Researcher: A glutamate on a helix sits amid the site, between an apolar patch and a polar loop. The protein is a Verrucomicrobiota death-on-curing family toxin, from a type II toxin-antitoxin system.

The target sequence is MKPTPDDCVHLTIEIVLEIHSEALKNFGGSPAIRDEGLLASAVFAPQSTFGGKSPFTDIIEVAAAYLFYLCGNHPFVDGNKRTAMAAAIVFLRLNGIETKPDSANWEKLVLDVAAGRIDRATTTARLRKLVRIG

The starting nanobody is QVQLQESGGGLVEAGGSLRLSCLGSGLVSSLLTMGWFRQAPGKEREFVASINLVFGGTNYADSVKGRFTISRDNAKNTVYLQMSSLKPEDTAVYYCAGRNLRRQIVWGQGTQVTVSS

Predicted starting complex, target first:
């Protein structure tokens, strides 16, 4: 039974920092945070509520919000794209959704988000194609 | 709780090959990294290889680079260590390990690899 946006397990800043540390071990770069406020904003936005209720339809949309805002806010000196991708994957896994193997389609999605070529709704639609059913 | 179960150990001639498997069960979704360590008699446990379960990146100890390959089965919660060109100094108990989001390490029970001259 998959959670809803109102009862899912969310990422914390500490978890995102662990994901960032792992990304740098694999790809290199500076561990420095460029903007702590933008980091907090990107992690908080997927958890926000309106009238006590999540504005998101399902947890895939929440995952897309993590990807979109971490990419867009660019809170780290290095590793923003990889951290944003991994944050979405980790969030989905913690909530019972497996993703398809790391592939060219993951890379295209992350690059398009980072370049500002697609909005959050389109990000969500493409992310739905990257999750495993079952 | 995550549980890790190794298999594939045994006796092999120098120059031979062996494949170790590590099957994860339980809360495996909490793992970021899986890997292998080994402990030879009278020595400390040492790192062998790791694979990042999100990024796919691998790391190897210098002593095994070019001879050992770590991989995973995307459809299963299983990580493999393909060992080739085995040497007597590779003789050890090999342990599967997983690192979770809270930097905690989960260990398997170990599997003996013995490389004869």
């Amino acid at each position: 039974m998959k959670p809803t946006p109102d009862d899912c397990v969310h990422l914390t800043i500490e978890i995102v920092l662990e994901i960032h540390s792992e990304a740098l071990k694999n790809f290199g770069g500076s561990p420095a945070i460029r903007d702590e406020g933008l980091l907090a904003s990107a992690v908080f936005a997927p958890q926000s509520t309106f009238g006590g209720k999540s504005p998101f339809t399902d947890i895939i949309e929440v995952a897309a919000a993590y990807l979109f805002y971490l990419c867009g806010n660019h809170p780290f000196v290095d590793g923003n794209k990889r951290t944003a991708m991994a944050a979405a994957i980790v969030f989905l896994r913690l909530n019972g959704i497996e993703t398809k193997p790391d592939s060219a389609n993951w890379e295209k999605l992350v690059l398009d988000v980072a370049a500002g070529r697609i909005d959050r709704a389109t990000t969500t639609a493409r992310l739905r194609k990257l999750v495993r059913i079952g | 709780q995550v549980q890790l179960q190794e298999s594939g150990g045994g006796l092999v001639e120098a120059g031979g090959s062996l494949r170790l498997s590590c099957l994860g069960s339980g809360l495996v979704s909490s793992l970021l990294t899986m890997g292998w360590f080994r402990q030879a008699p009278g020595k400390e446990r040492e790192f062998v290889a790791s694979i990042n379960l999100v990024f796919g990146g691998t790391n190897y100890a210098d002593s095994v680079k070019g001879r050992f390959t770590i991989s995973r089965d995307n459809a299963k919660n299983t990580v493999y260590l393909q060992m080739s060109s085995l040497k007597p100094e590779d003789t050890a108990v090999y342990y599967c390990a997983g690192r979770n989001l809270r930097r905690q390490i989960v260990w398997g029970q170990g599997t003996q690899v013995t490389v004869s001259s």

Modeller: That glutamate is Glu22, numbering each chain sequentially. Structures and binding effects alike are computed estimates, untested by experiment.

Researcher: Should N52S/V54I go into affinity maturation?

Modeller: Yes; predicted binding rises greatly, making it the incumbent. In CDR2, Ser52 gives up Asn52's hydrogen bond to target Glu22, while the larger Ile54 reaches Val90 as well as Ala86. Binder Gly57's backbone bonds to Asn26, and Arg99 gains a salt bridge to Glu18. Neither substitution can be credited alone.

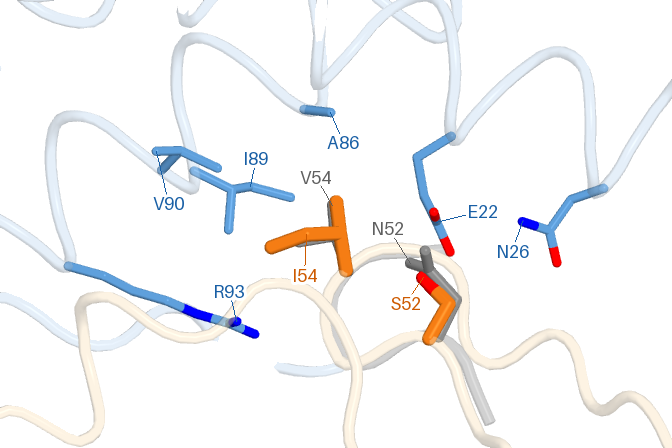
N52S/V54I near target Glu22, Asn26, Ala86 and Val90, with old side chains gray, new ones orange and target residues blue. Each close-up shows one of several predicted models, with close polar atoms joined by dashes; the text goes by what most predictions agree on, which may be fewer bonds.

Researcher: Is L53D/F55H likely to harm binding?

Modeller: Yes, severely; no reliable complex is predicted. Binder Phe55 normally nestles among target residues including Ala23, Phe27, Met85 and Ala86, which probably suit polar histidine poorly. Asp53 also adds charge where leucine's backbone bonds to target Arg93.

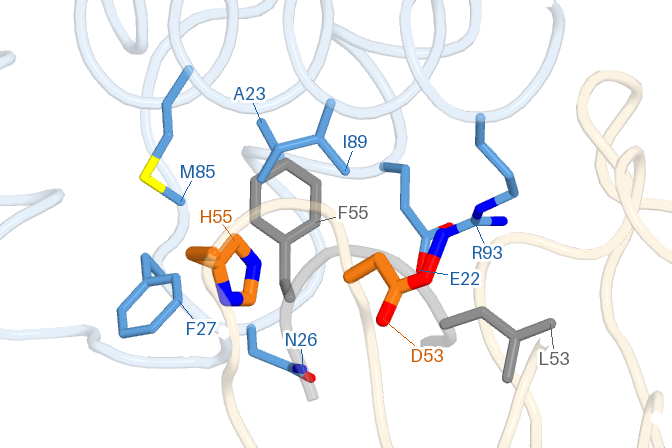
L53D/F55H near target Ala23, Phe27, Met85 and Arg93.

Researcher: How does R99S/R103A compare with the incumbent?

Modeller: It is predicted to bind far worse, with no dependable pose. Both CDR3 arginines form salt bridges to target Glu18, and Arg99 also to Glu22. Losing these probably outweighs any relief of repulsion from target Lys25.

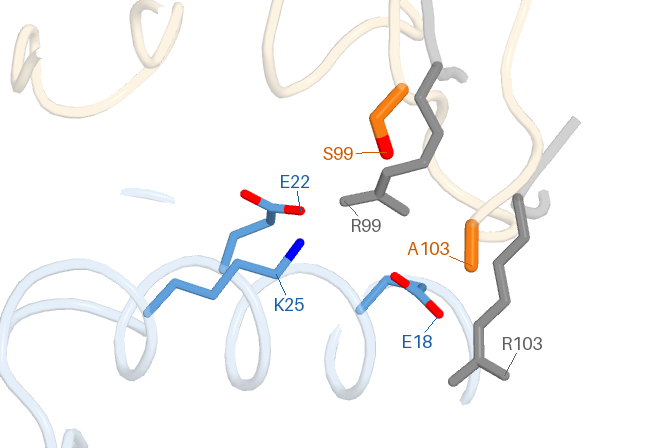
R99S/R103A near target Glu18, Glu22 and Lys25.

Researcher: I'm considering ordering T33V/L101K. Better or worse?

Modeller: Much worse in the predictions, which cannot place it confidently. Valine lacks the hydroxyl that CDR1's Thr33 offers target Glu22, and lysine brings charge where CDR3's Leu101 meets apolar Ile15, Val90 and Leu94. Either could be responsible.

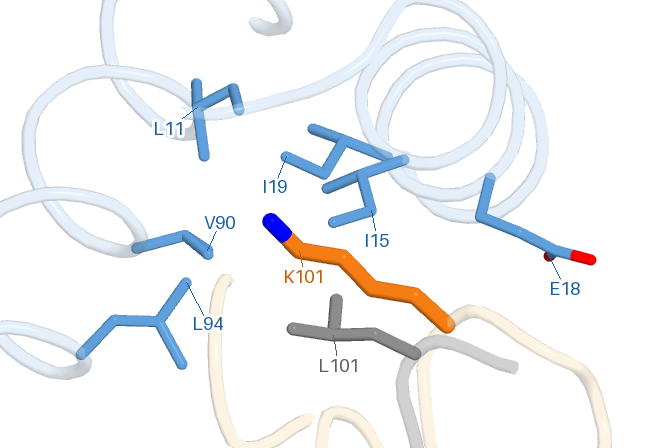
L101K, laid onto the earlier design's pose, near target Ile15, Val90 and Leu94.

Researcher: Is R99A/R103H a neutral change?

Modeller: No, it is predicted to be very detrimental, leaving the pose uncertain. Alanine and mostly uncharged histidine are unlikely to replace the arginines' salt bridges to the target glutamates.

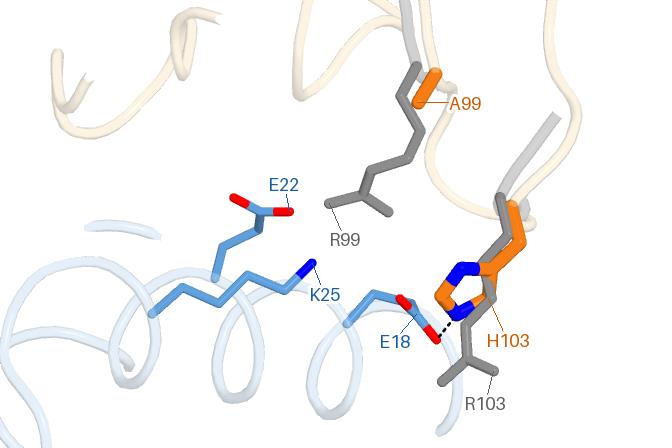
R99A/R103H near target Glu18, Glu22 and Lys25.

Researcher: Where does S29G/F55M stand?

Modeller: Far behind the incumbent, with no convincing modelled complex. Glycine removes the CDR1 side chain resting on target Arg93. Methionine keeps binder position 55 hydrophobic, but may fill the space less well than a flat ring.

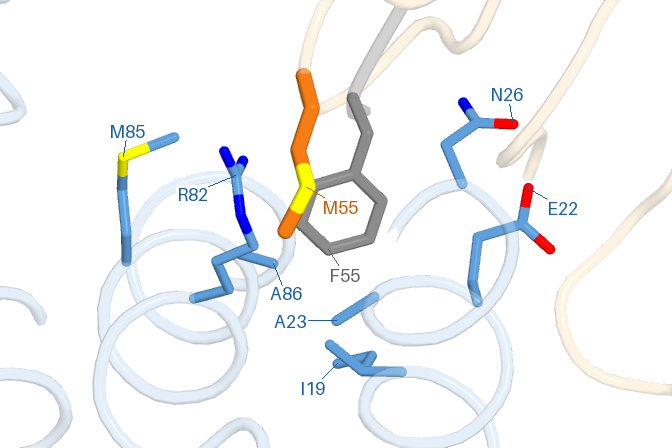
F55M near target Glu22, Ala23, Met85 and Ala86.

Researcher: Should L53E/I54T go into maturation?

Modeller: No; it seems to undermine predicted binding badly, and no trustworthy pose emerges. Threonine puts a hydroxyl where Ile54 covers target Ala86 and Val90. Binder Leu53 bonds to Arg93 through its backbone, so an acidic side chain need not help.

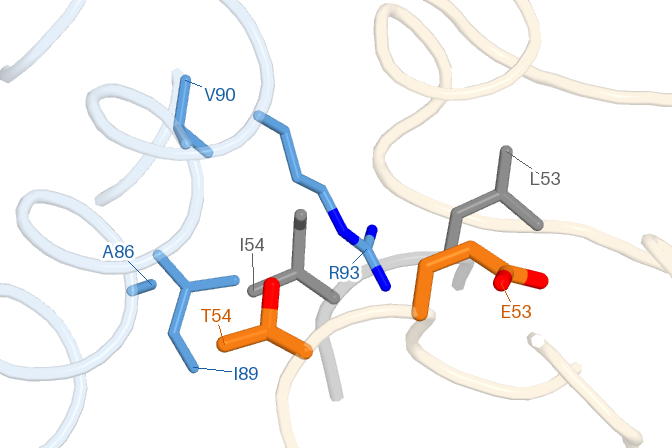
L53E/I54T near target Ala86, Val90 and Arg93.

Researcher: Is S30R/S52Q likely to be harmful?

Modeller: No, the predicted benefit is large, and it becomes the incumbent. Ser30 and Ser52 only graze the target. Arg30 now lies against Leu94, and Gln52 hydrogen-bonds to Glu22's side chain and backbone, so added reach plausibly helps. Binder Asn59 gains a bond to Asn26 and Ile54 shifts from Val90 to Ile89, while the Leu53–Arg93 bond and Phe55–Phe27 contact disappear.

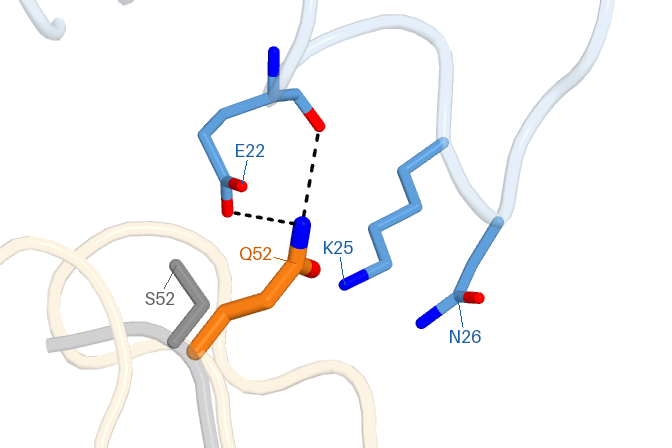
S52Q near target Glu22, Lys25 and Asn26.

Researcher: How does the binder compare after S29N/L101Q?

Modeller: Predicted binding is far weaker, without a settled pose. Asn29 replaces the serine against target Arg93, while Gln101 brings a polar amide to Ile15, Val90 and Leu94. I suspect the latter, though this step cannot separate them.

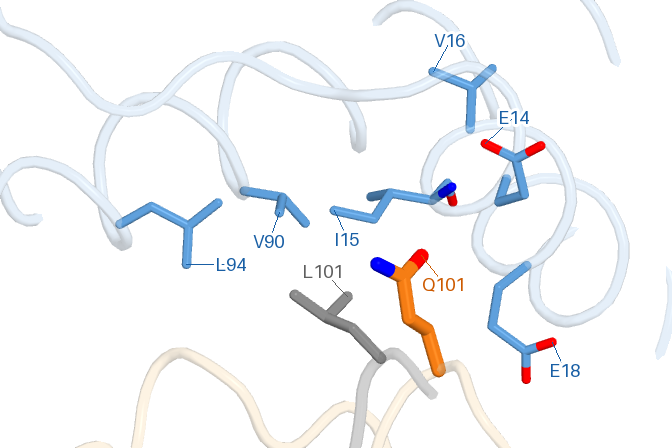
L101Q, laid onto the earlier design's pose, near target Ile15, Val90 and Leu94.

Researcher: Would L32I/R103L be a better or worse order?

Modeller: Worse; predicted binding drops steeply and no reliable pose remains. CDR1's Leu32 rests against target Glu18 and Glu22, where isoleucine's earlier branching may fit badly. Leu103 removes a positive charge beside Glu18.

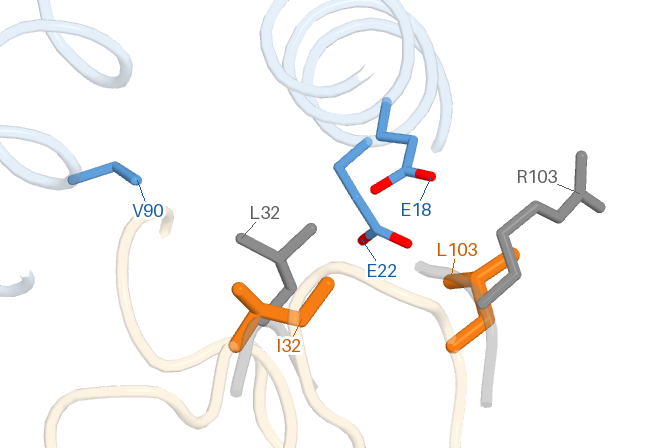
L32I/R103L near target Glu18, Glu22 and Val90.

Researcher: Is T33S/L101Q neutral?

Modeller: No, the predicted loss is large, and the binder's placement is unresolved. Serine keeps a hydroxyl that could still bond to target Glu22, so suspicion again falls on glutamine at the apolar patch.

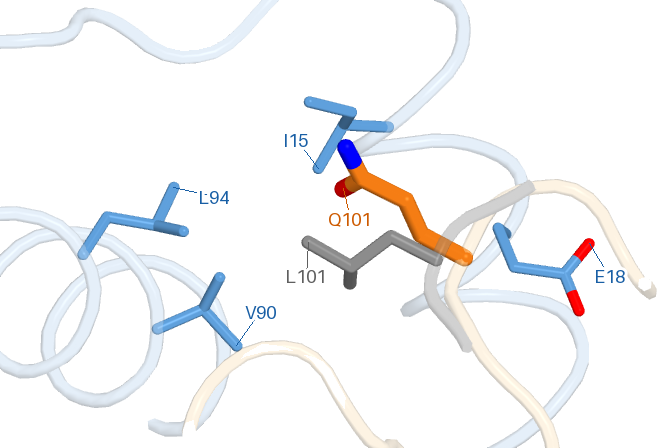
L101Q, laid onto the earlier design's pose, near target Ile15, Glu18, Val90 and Leu94.

Researcher: Where does S29N/R102Y stand?

Modeller: Ahead in predicted binding, so it is the new incumbent. Asn29 keeps serine's contact with target Arg93 and adds a hydrogen bond to its backbone. In CDR3, Tyr102 lies against Ile15, whereas Arg102 has no stable partner. Asn29 being acceptable here further implicates L101Q in their earlier pairing.

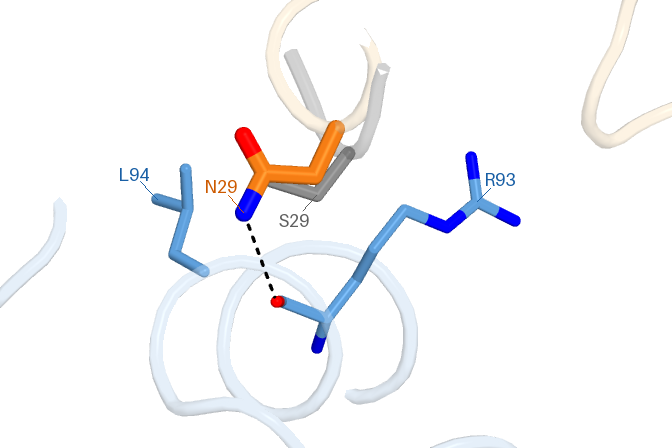
S29N near target Arg93 and Leu94.

Researcher: Should N100Y/R103Y go into maturation?

Modeller: No; it seems to weaken predicted binding. Binder position 100 only brushes target Glu18 either way. Tyr103 contacts Glu18 and makes a backbone hydrogen bond, but the salt bridge is gone, as is Asn29's bond to Arg93. New contacts with target Glu14, Leu94 and Glu98 apparently fail to compensate.

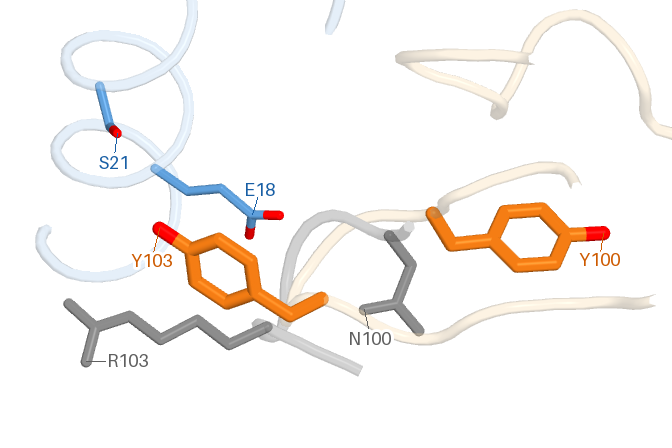
N100Y/R103Y near target Glu18 and Ser21.

Researcher: Is N29R/L101Y likely to be harmful?

Modeller: Yes, likely harmful by prediction. Arg29 preserves asparagine's contacts with target Arg93 and adds Gly96, though it brings like charges together. Tyr101 keeps Ile15 and Val90 but loses Leu94, perhaps fitting less well than leucine. Binder Ile54 regains Val90, while Phe55 loses Met85.

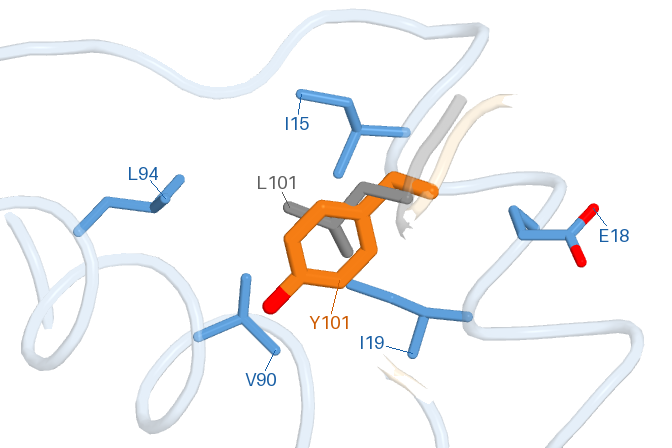
L101Y near target Ile15, Val90 and Leu94.

Researcher: How does N29M/N59H compare?

Modeller: It is predicted to bind comparably, and the incumbent stays. Met29 trades the hydrogen bond to target Arg93 for packing against Arg93 and Leu94, and CDR2's His59 loses the bond to Asn26. Binder Ile54 picks up Val90, and Phe55 exchanges Met85 for Phe27. Added packing may offset the lost bonds.

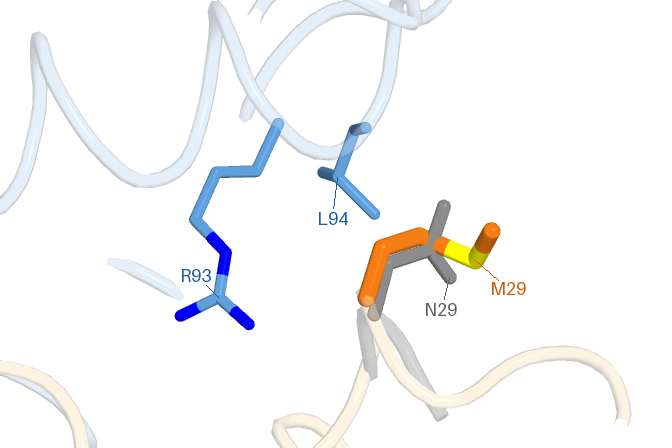
N29M near target Arg93 and Leu94.

Researcher: If I order R99V/L101Y, is it better or worse?

Modeller: Far worse, as modelled. Val99 makes no lasting contact, forfeiting salt bridges to target Glu18 and Glu22. Tyr101 retains all of leucine's partners this time, although Phe55 again loses Met85. The drop exceeds that of the other Tyr101 variant, suggesting Arg99 matters.

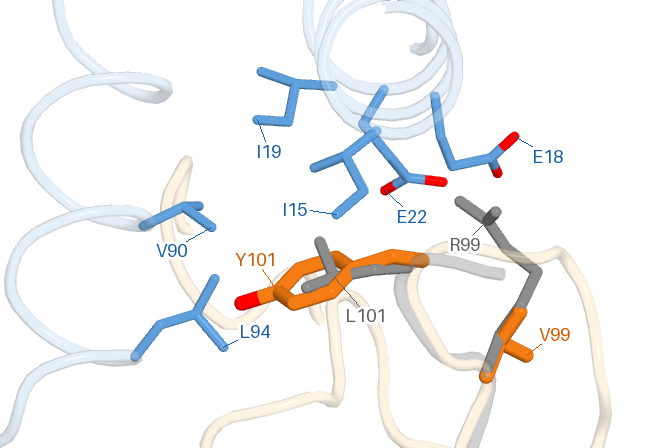
R99V/L101Y near target Ile15, Glu18, Glu22, Val90 and Leu94.

Researcher: Is L32T/Y102F neutral?

Modeller: No, it is predicted to be strongly detrimental. Phe102 still touches target Ile15, but the shorter Thr32 falls away from Glu18 and Glu22. Binder Leu101 also loses Leu94, and Phe55 loses Met85. Leu32 may brace the interface, though the missing tyrosine hydroxyl could contribute.

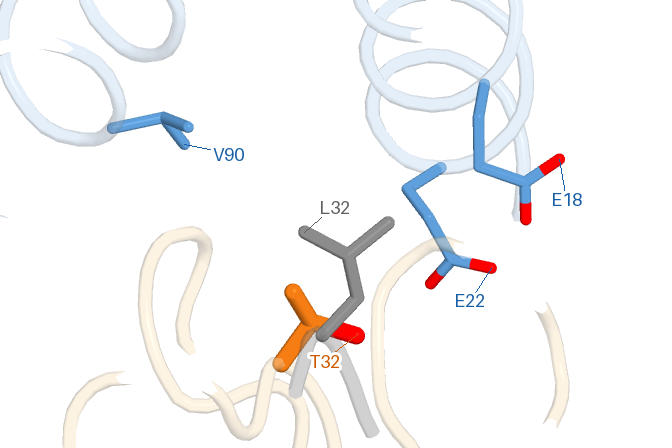
L32T near target Glu18, Glu22 and Val90.

Researcher: Which design is best overall?

Modeller: The one carrying S29N/S30R/N52Q/V54I/R102Y. It is predicted to bind far better than the start, with a confidently modelled interface.

Its sequence is QVQLQESGGGLVEAGGSLRLSCLGSGLVNRLLTMGWFRQAPGKEREFVASIQLIFGGTNYADSVKGRFTISRDNAKNTVYLQMSSLKPEDTAVYYCAGRNLYRQIVWGQGTQVTVSS

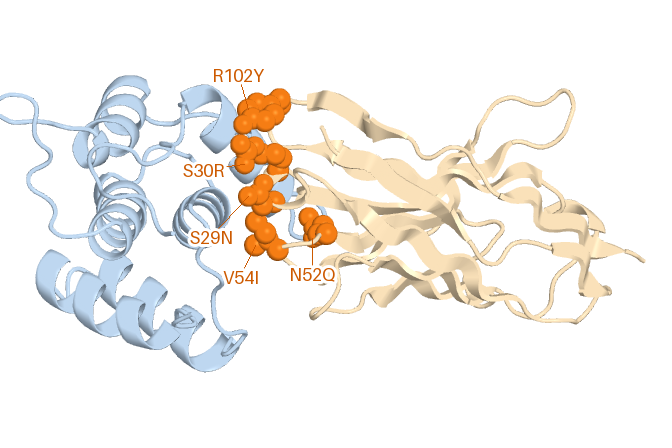
The whole final complex, target pale blue and binder pale orange, with side chains that differ from the start as orange spheres.

Researcher: What does this target want from a binder?

Modeller: The predictions favor positive charge and hydrogen bonding at target Glu18 and Glu22: arginines at binder positions 99 and 103, Gln52 and Thr33, with Leu32 packed alongside.

They also favor well-fitted hydrophobic side chains: Leu101 on target Ile15, Val90 and Leu94, Phe55 against Ala23, Met85 and Ala86, and Ile54 on Ala86. Around these, an aromatic ring at binder position 102 covers Ile15, Arg30 reaches Leu94, and position 29 accepts asparagine or methionine beside Arg93.

Since every step pairs two substitutions, single-position preferences remain inferences. The predictions argue against removing the arginines at 99 and 103, putting polar or charged groups at 53, 54, 55 or 101, and reshaping Leu32, Phe55 or Leu101, even with other hydrophobic residues.